# An antibody Fv against a Mucilaginibacter DUF3471 protein

A tryptophan sits on a loop of the target, a DUF3471 domain-containing protein from an unclassified Mucilaginibacter, offering a broad aromatic surface in a site built mostly of strands. The structures and binding outcomes here are all predictions, with no measured affinities behind them.

Target, possibly one domain of the protein: MKYILLLCLLIAGPRTITNVNQQQNALTIYLGKYQMTVRGQTGYIQISIKDGELLQTALWSGEQHALKHLTGDNFIMQGKDWSVKFMRDKKGTVVSVLVMGSDLWTKVNN

Starting Fv: VH: QVQLVQSGAEVKKPGSSVKVSCKASGGNFSRTIISWVRQAPGQGLEWMGGIVVIDDYTNYAQKFQGRVTITADESTSTAYMELSSLRSEDTAVYYCARLELGTSNPLTGERERKEIWGQGTTVTVSS VL: QSALTQPASVSASPGQSITISCTGTSSDNLSYLEVSWYQQHPGKAPKLLIFDDSYRPSGVSHRFSGSKSGNTASLTISGLQAEDEADYYCSSHGIDITVVFGTGTKVTVL

Folding the sequences together gives this model.
Amino acid sequence: MKYILLLCLLIAGPRTITNVNQQQNALTIYLGKYQMTVRGQTGYIQISIKDGELLQTALWSGEQHALKHLTGDNFIMQGKDWSVKFMRDKKGTVVSVLVMGSDLWTKVNN
Amino acid sequence: QVQLVQSGAEVKKPGSSVKVSCKASGGNFSRTIISWVRQAPGQGLEWMGGIVVIDDYTNYAQKFQGRVTITADESTSTAYMELSSLRSEDTAVYYCARLELGTSNPLTGERERKEIWGQGTTVTVSS
Amino acid sequence: QSALTQPASVSASPGQSITISCTGTSSDNLSYLEVSWYQQHPGKAPKLLIFDDSYRPSGVSHRFSGSKSGNTASLTISGLQAEDEADYYCSSHGIDITVVFGTGTKVTVL
Repeated sequence: MKYILLLCLLIAGPRTITNVNQQQNALTIYLGKYQMTVRGQTGYIQISIKDGELLQTALWSGEQHALKHLTGDNFIMQGKDWSVKFMRDKKGTVVSVLVMGSDLWTKVNN
Repeated sequence: QVQLVQSGAEVKKPGSSVKVSCKASGGNFSRTIISWVRQAPGQGLEWMGGIVVIDDYTNYAQKFQGRVTITADESTSTAYMELSSLRSEDTAVYYCARLELGTSNPLTGERERKEIWGQGTTVTVSS
Repeated sequence: QSALTQPASVSASPGQSITISCTGTSSDNLSYLEVSWYQQHPGKAPKLLIFDDSYRPSGVSHRFSGSKSGNTASLTISGLQAEDEADYYCSSHGIDITVVFGTGTKVTVL
């Protein structure tokens, strides 16, 4: 488990509201469509937010899994218990995601 | 055929540094993770750290944090591991290992892993 | 970070089967991490036998099989042969590209 709930349950007031907004804002950097091509076949996953958590959807099948936050850019795919690490470029922009330590999905740019 | 060739054996004095190279031939060097693993005589394998080449992202084992630096040069398809402030217990064989990314097919469920290891570089630290 | 725990040695006669255990720690709980197994003969680099808990890379004998239940992974070598005499290591491949090796098991073929 882990959601970074931060924390620390501060009671009431602007800090509590700010923490919820910060958590949602922090997750928006991961949103988007990511692709992987293996032997000429291209698959896509969509990362979205549902109920305050990231949700991964496999676009070829519609299968969905919540991503539970662990630490930093690291998550666990709920139901599968696969590791999920978002990767950033030098400017801090999320550009890819590693699933199971070796499945590299590259973010699709518009 | 992908190969990893490491630099030759080194003899070092305590307090110095060593930089081991690991040159990849073949394949797409950018879409790899290069790990560095050492093995002291008669001992087990010990992960030191790794680099996701395309993202220039590194992480290190806590034991080596502050003494190890891992880099990659995409133009020469070569990774490097530098270990500073050497002590006698750093005497070991140092391996690089290359994991190719994206070799499994999520659409079919086929899992495949292409992982190769260099021949090892012996580093001896003695006065 | 503590190494994953393996028995120090296992021995058996040719043709028998052996199983080598690999137990995680609280910080490296194998239920969340992908496990690999490696074979190492003296003076040689390790060779990957099993990845993602139970899959064999192309070219690895079906005599090697892997499984995982909870915080314990297992490598089974069936039909033991003289050339299987070697050291065997498990590893966890996990969060933030980290790798943790097991303590190693020497297999002796009697």

Numbering is sequential along each chain. Binder residues are marked VH or VL; unmarked ones, such as that tryptophan, W60, belong to the target. Each variant is one mutation of the running best, initially the starting Fv.

## CDR-H1 and CDR-H2

VH R31S shortens an arginine that grazes target L104 and T106. The mutation is predicted to impair binding. Serine makes no lasting contact, so the arginine's reach may matter, although such faint contacts explain little.

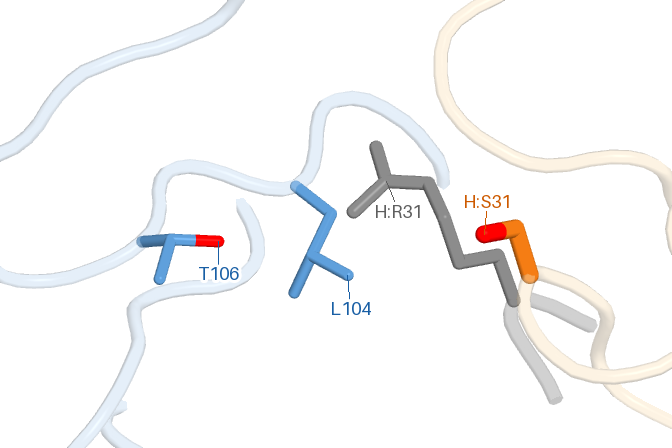
VH R31S beside L104 and T106, with the old side chain gray, the new one orange and target residues blue. Dashes in these pictures mark polar contacts in a single prediction; the text follows the consensus of the predictions, so the two can differ.

VH V52Q replaces a valine resting against target M87. The predicted loss is large. Glutamine only brushes M87 and L98, while the VH D55 hydrogen bond to S96 and the VL I95 contact with N74 disappear. A longer, polar side chain probably fits this greasy spot poorly.

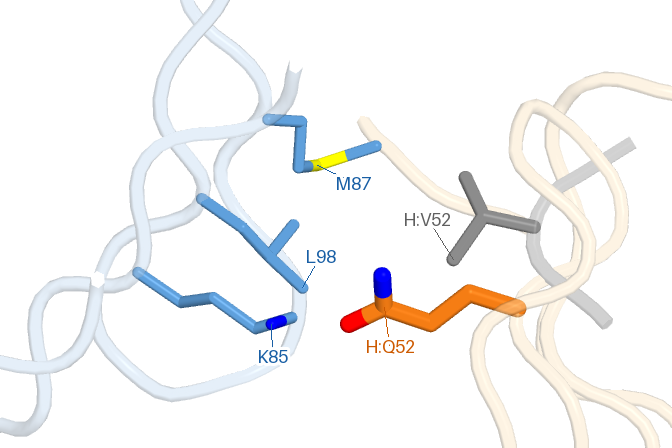
VH V52Q with target K85, M87 and L98.

VH Y57W enlarges a tyrosine lying against target K85 and M87. This variant is far inferior by the score. Its pose is too uncertain to interpret, so crowding by the indole is only a guess.

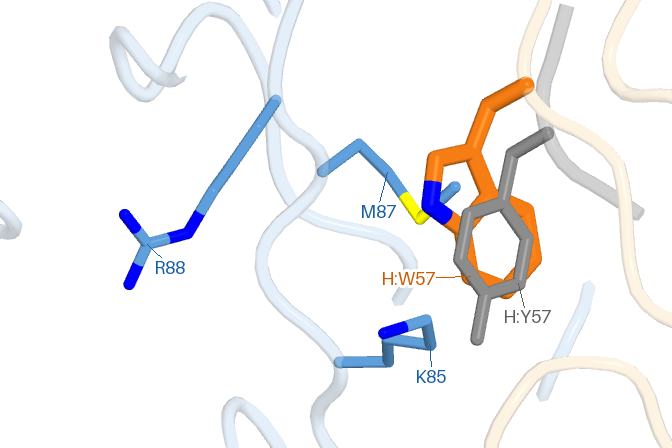
VH Y57W with target K85, M87 and R88.

## CDR-H3 at the W60 patch

VH P106F changes a proline nestled against target M36, W60 and W105, and the result is a predicted loss. Phenylalanine keeps those partners, adds V38, Q41, T42 and G43, and hydrogen-bonds to W60 through its backbone. However, VH N105 loses its V38 contact and Q41 hydrogen bond, and VH D56 its salt bridge to K90. Proline may hold the loop in a shape worth more than the added surface.

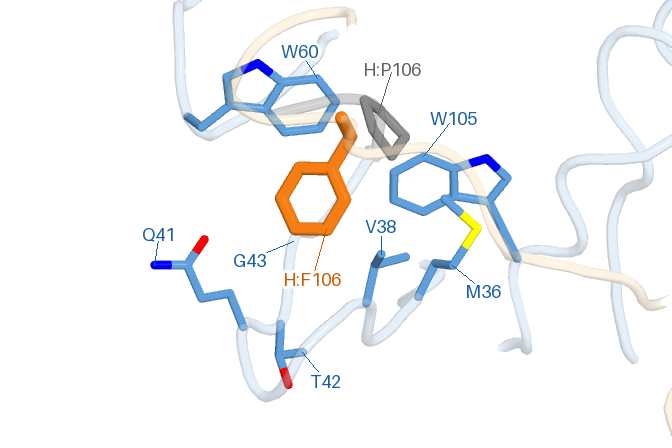
VH P106F among target M36, V38, Q41, T42, G43, W60 and W105.

Next door, VH L107F replaces a leucine touching target T42, G43 and W60. It is predicted to improve binding and becomes the running best. The ring meets V38, Q41, G43 and W60, though VL I95 leaves N74. A flat aromatic plausibly covers the surface beside the tryptophan and glycine better than leucine does.

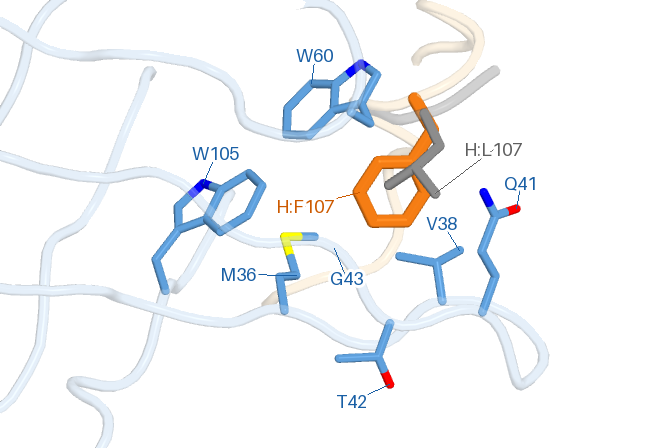
VH L107F among target M36, V38, Q41, T42, G43, W60 and W105.

## CDR-H2 near S96

VH D55Y alters an aspartate whose contact in the running best is a hydrogen bond to target S96. The variant is superior by the score and is carried forward. Tyrosine keeps that bond and lies against M87, V95 and S96, while VH Y57 gains a hydrogen bond to K85. The likely benefit is nonpolar contact added without giving up the polar one.

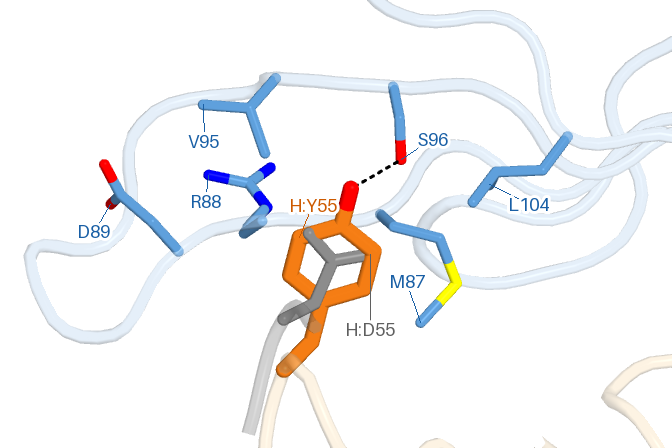
VH D55Y with target M87, R88, D89, V95, S96 and L104.

## CDR-L1 and CDR-L3

VL E34R reverses the charge of a glutamate touching target M100. Predicted binding is essentially unchanged, and the glutamate stays. Arginine also touches M100, suggesting that this contact relies on the side chain's carbon stem more than its charge.

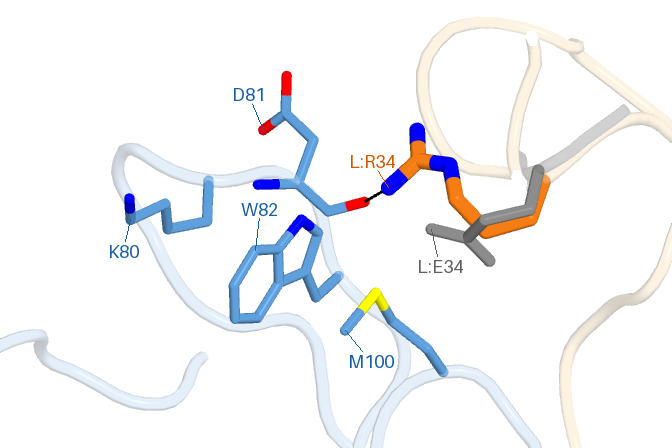
VL E34R with target K80, D81, W82 and M100.

VL D96Y replaces an aspartate that contacts target N74 and forms a salt bridge with K85. A large predicted loss follows. Tyrosine reaches T71 and N74, and VL I97 comes against K85, but these contacts apparently cannot replace the charge pair.

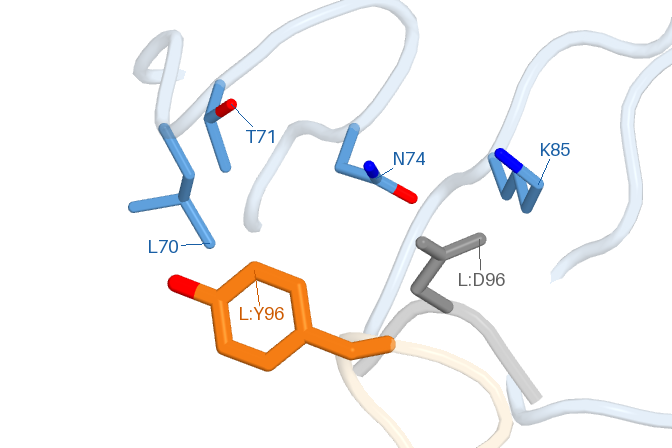
VL D96Y with target L70, T71, N74 and K85.

VL H93Q changes a histidine with no persistent target contact. The variant is about level by the score and is not kept. Glutamine does not engage the target either, which fits the neutral result.

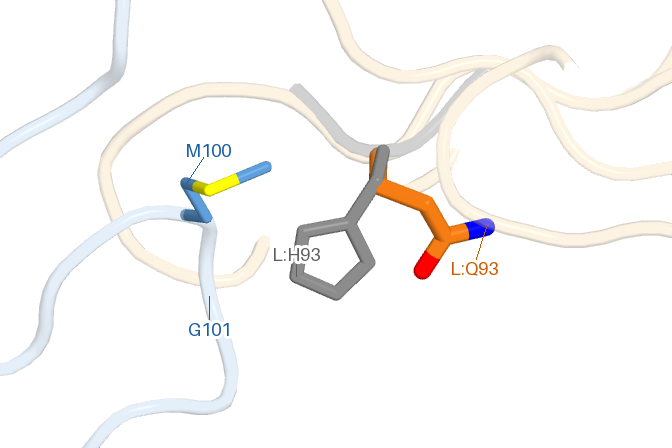
VL H93Q near target M100 and G101.

## VH near D103 and K90

VH S104V, in CDR-H3, replaces a serine that skims target M36, V38 and D103. It is predicted to impair binding severely. No reliable pose emerges, leaving the cause open; a branched side chain might crowd the site or distort the loop.

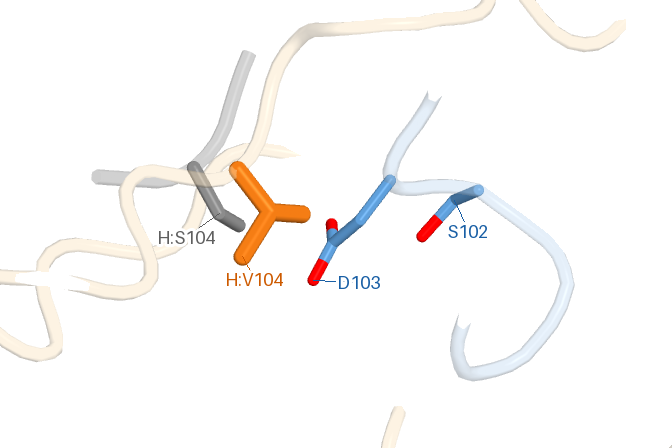
VH S104V with target S102 and D103.

VH D56G removes a CDR-H2 side chain that by now only grazes target K90. There is no appreciable predicted change, and the aspartate remains. Glycine makes no stable contact, and the VH Y55 ring eases off S96. The K90 contact seems dispensable in this background.

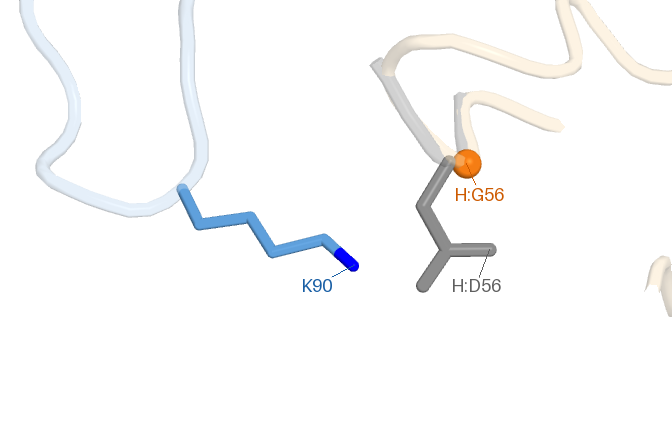
VH D56G with target K90.

## VL near M100 and D81

VL D52S trims a CDR-L2 aspartate lying against target M100. The variant is inferior by the score. Serine loses that contact, perhaps because it is too short to reach the methionine.

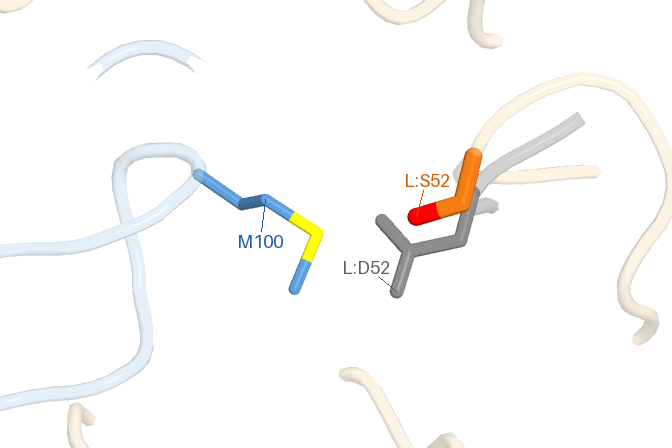
VL D52S with target M100.

VL Y32F removes the hydroxyl from a CDR-L1 tyrosine that now touches target D81. This brings a predicted gain and a new running best. Phenylalanine has no consistent target contact, but neighboring VL L33 gains one with S83. The loop may settle differently, though the contacts do not fully explain the result.

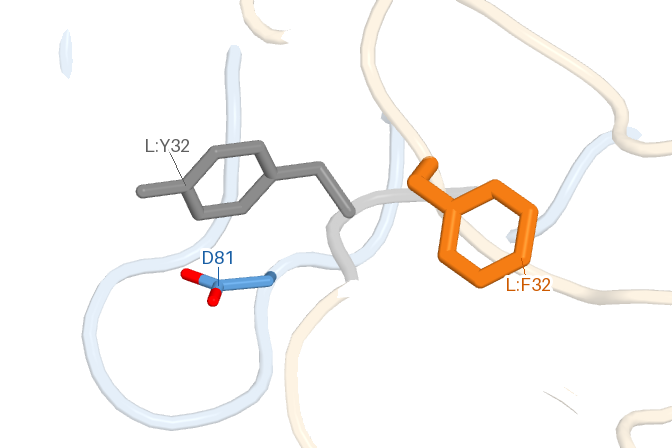
VL Y32F with target D81.

## CDR-H3 and CDR-L3 near S102 and K85

VH L101F enlarges a leucine resting on target S102 and L104. Binding is predicted to be greatly impaired. The ring keeps both partners and adds L98, and VL F32 reaches I76 and D81, but VH P106 loses W60 and VL L33 loses S83. The extra bulk probably shifts the Fv on the site.

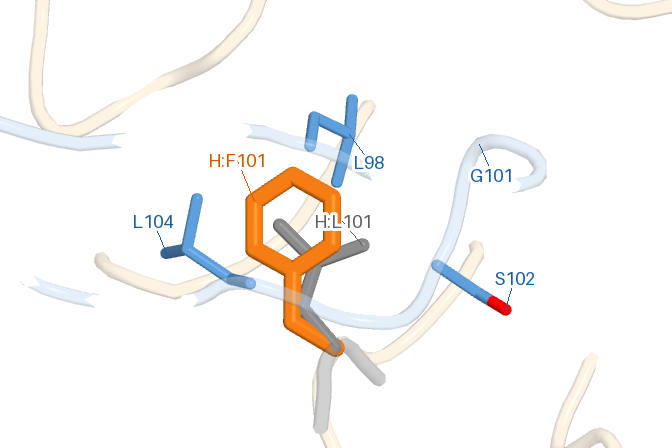
VH L101F with target L98, G101, S102 and L104.

VL D96G strips away the aspartate side chain that touches target N74 and pairs with K85. The variant is far inferior by the score. The backbone hydrogen bond to N74 survives, but the salt bridge goes, and contacts shift elsewhere, with VH P106 leaving W60. Both tyrosine and glycine fare badly here, pointing to the missing charge as the shared cause.

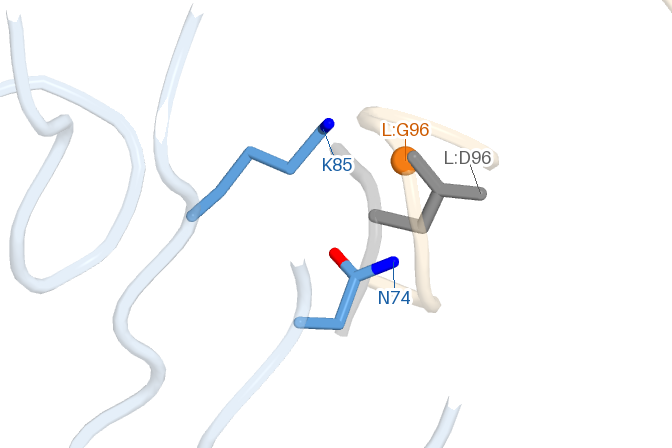
VL D96G with target N74 and K85.

VH R113E reverses the charge of an arginine lightly touching target S102. The outcome is a predicted loss. Glutamate makes no sustained contact; repulsion from target D103 is conceivable, but the contacts do not establish it.

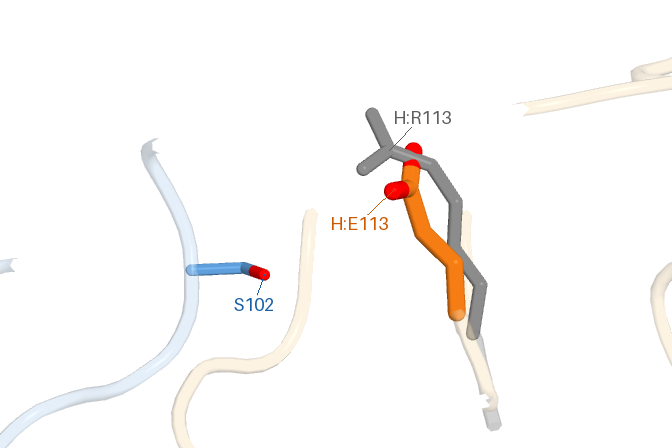
VH R113E with target S102.

## The whole interface

The best design combines VH L107F, VH D55Y and VL Y32F. It shows a large predicted gain over the start, and its interface is modelled with confidence.

Final Fv: VH: QVQLVQSGAEVKKPGSSVKVSCKASGGNFSRTIISWVRQAPGQGLEWMGGIVVIYDYTNYAQKFQGRVTITADESTSTAYMELSSLRSEDTAVYYCARLELGTSNPFTGERERKEIWGQGTTVTVSS VL: QSALTQPASVSASPGQSITISCTGTSSDNLSFLEVSWYQQHPGKAPKLLIFDDSYRPSGVSHRFSGSKSGNTASLTISGLQAEDEADYYCSSHGIDITVVFGTGTKVTVL

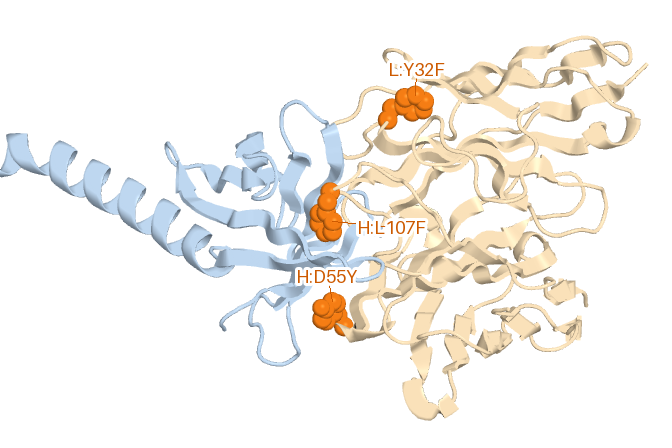
The final complex, with the target pale blue, the binder pale orange and side chains that differ from the start as orange spheres.

The predictions favor aromatic cover on two nonpolar patches. At target M36, W60 and W105, that means phenylalanine at VH 107 beside a retained proline at VH 106. Around M87, it means tyrosine at VH 55, which also hydrogen-bonds to S96, alongside a compact valine at VH 52 and tyrosine at VH 57. Leucine suits VH 101, against S102 and L104.

Among the polar positions, the best-supported preference is for aspartate at VL 96, facing K85. The final model also pairs VH E110 and VH E112 with R39 and VH R111 with D103, and hydrogen-bonds VH N105 to Q41 and the VH G102 backbone to S102, although no variant tests these positions. The predictions further favor phenylalanine at VL 32, aspartate at VL 52, and arginines at VH 31 and VH 113.

They argue against removing the charge opposite K85, putting glutamine at VH 52, or adding bulk at VH 57, VH 101, VH 104 or VH 106. On this target, a larger side chain appears useful where it extends a contact without displacing the interactions around it.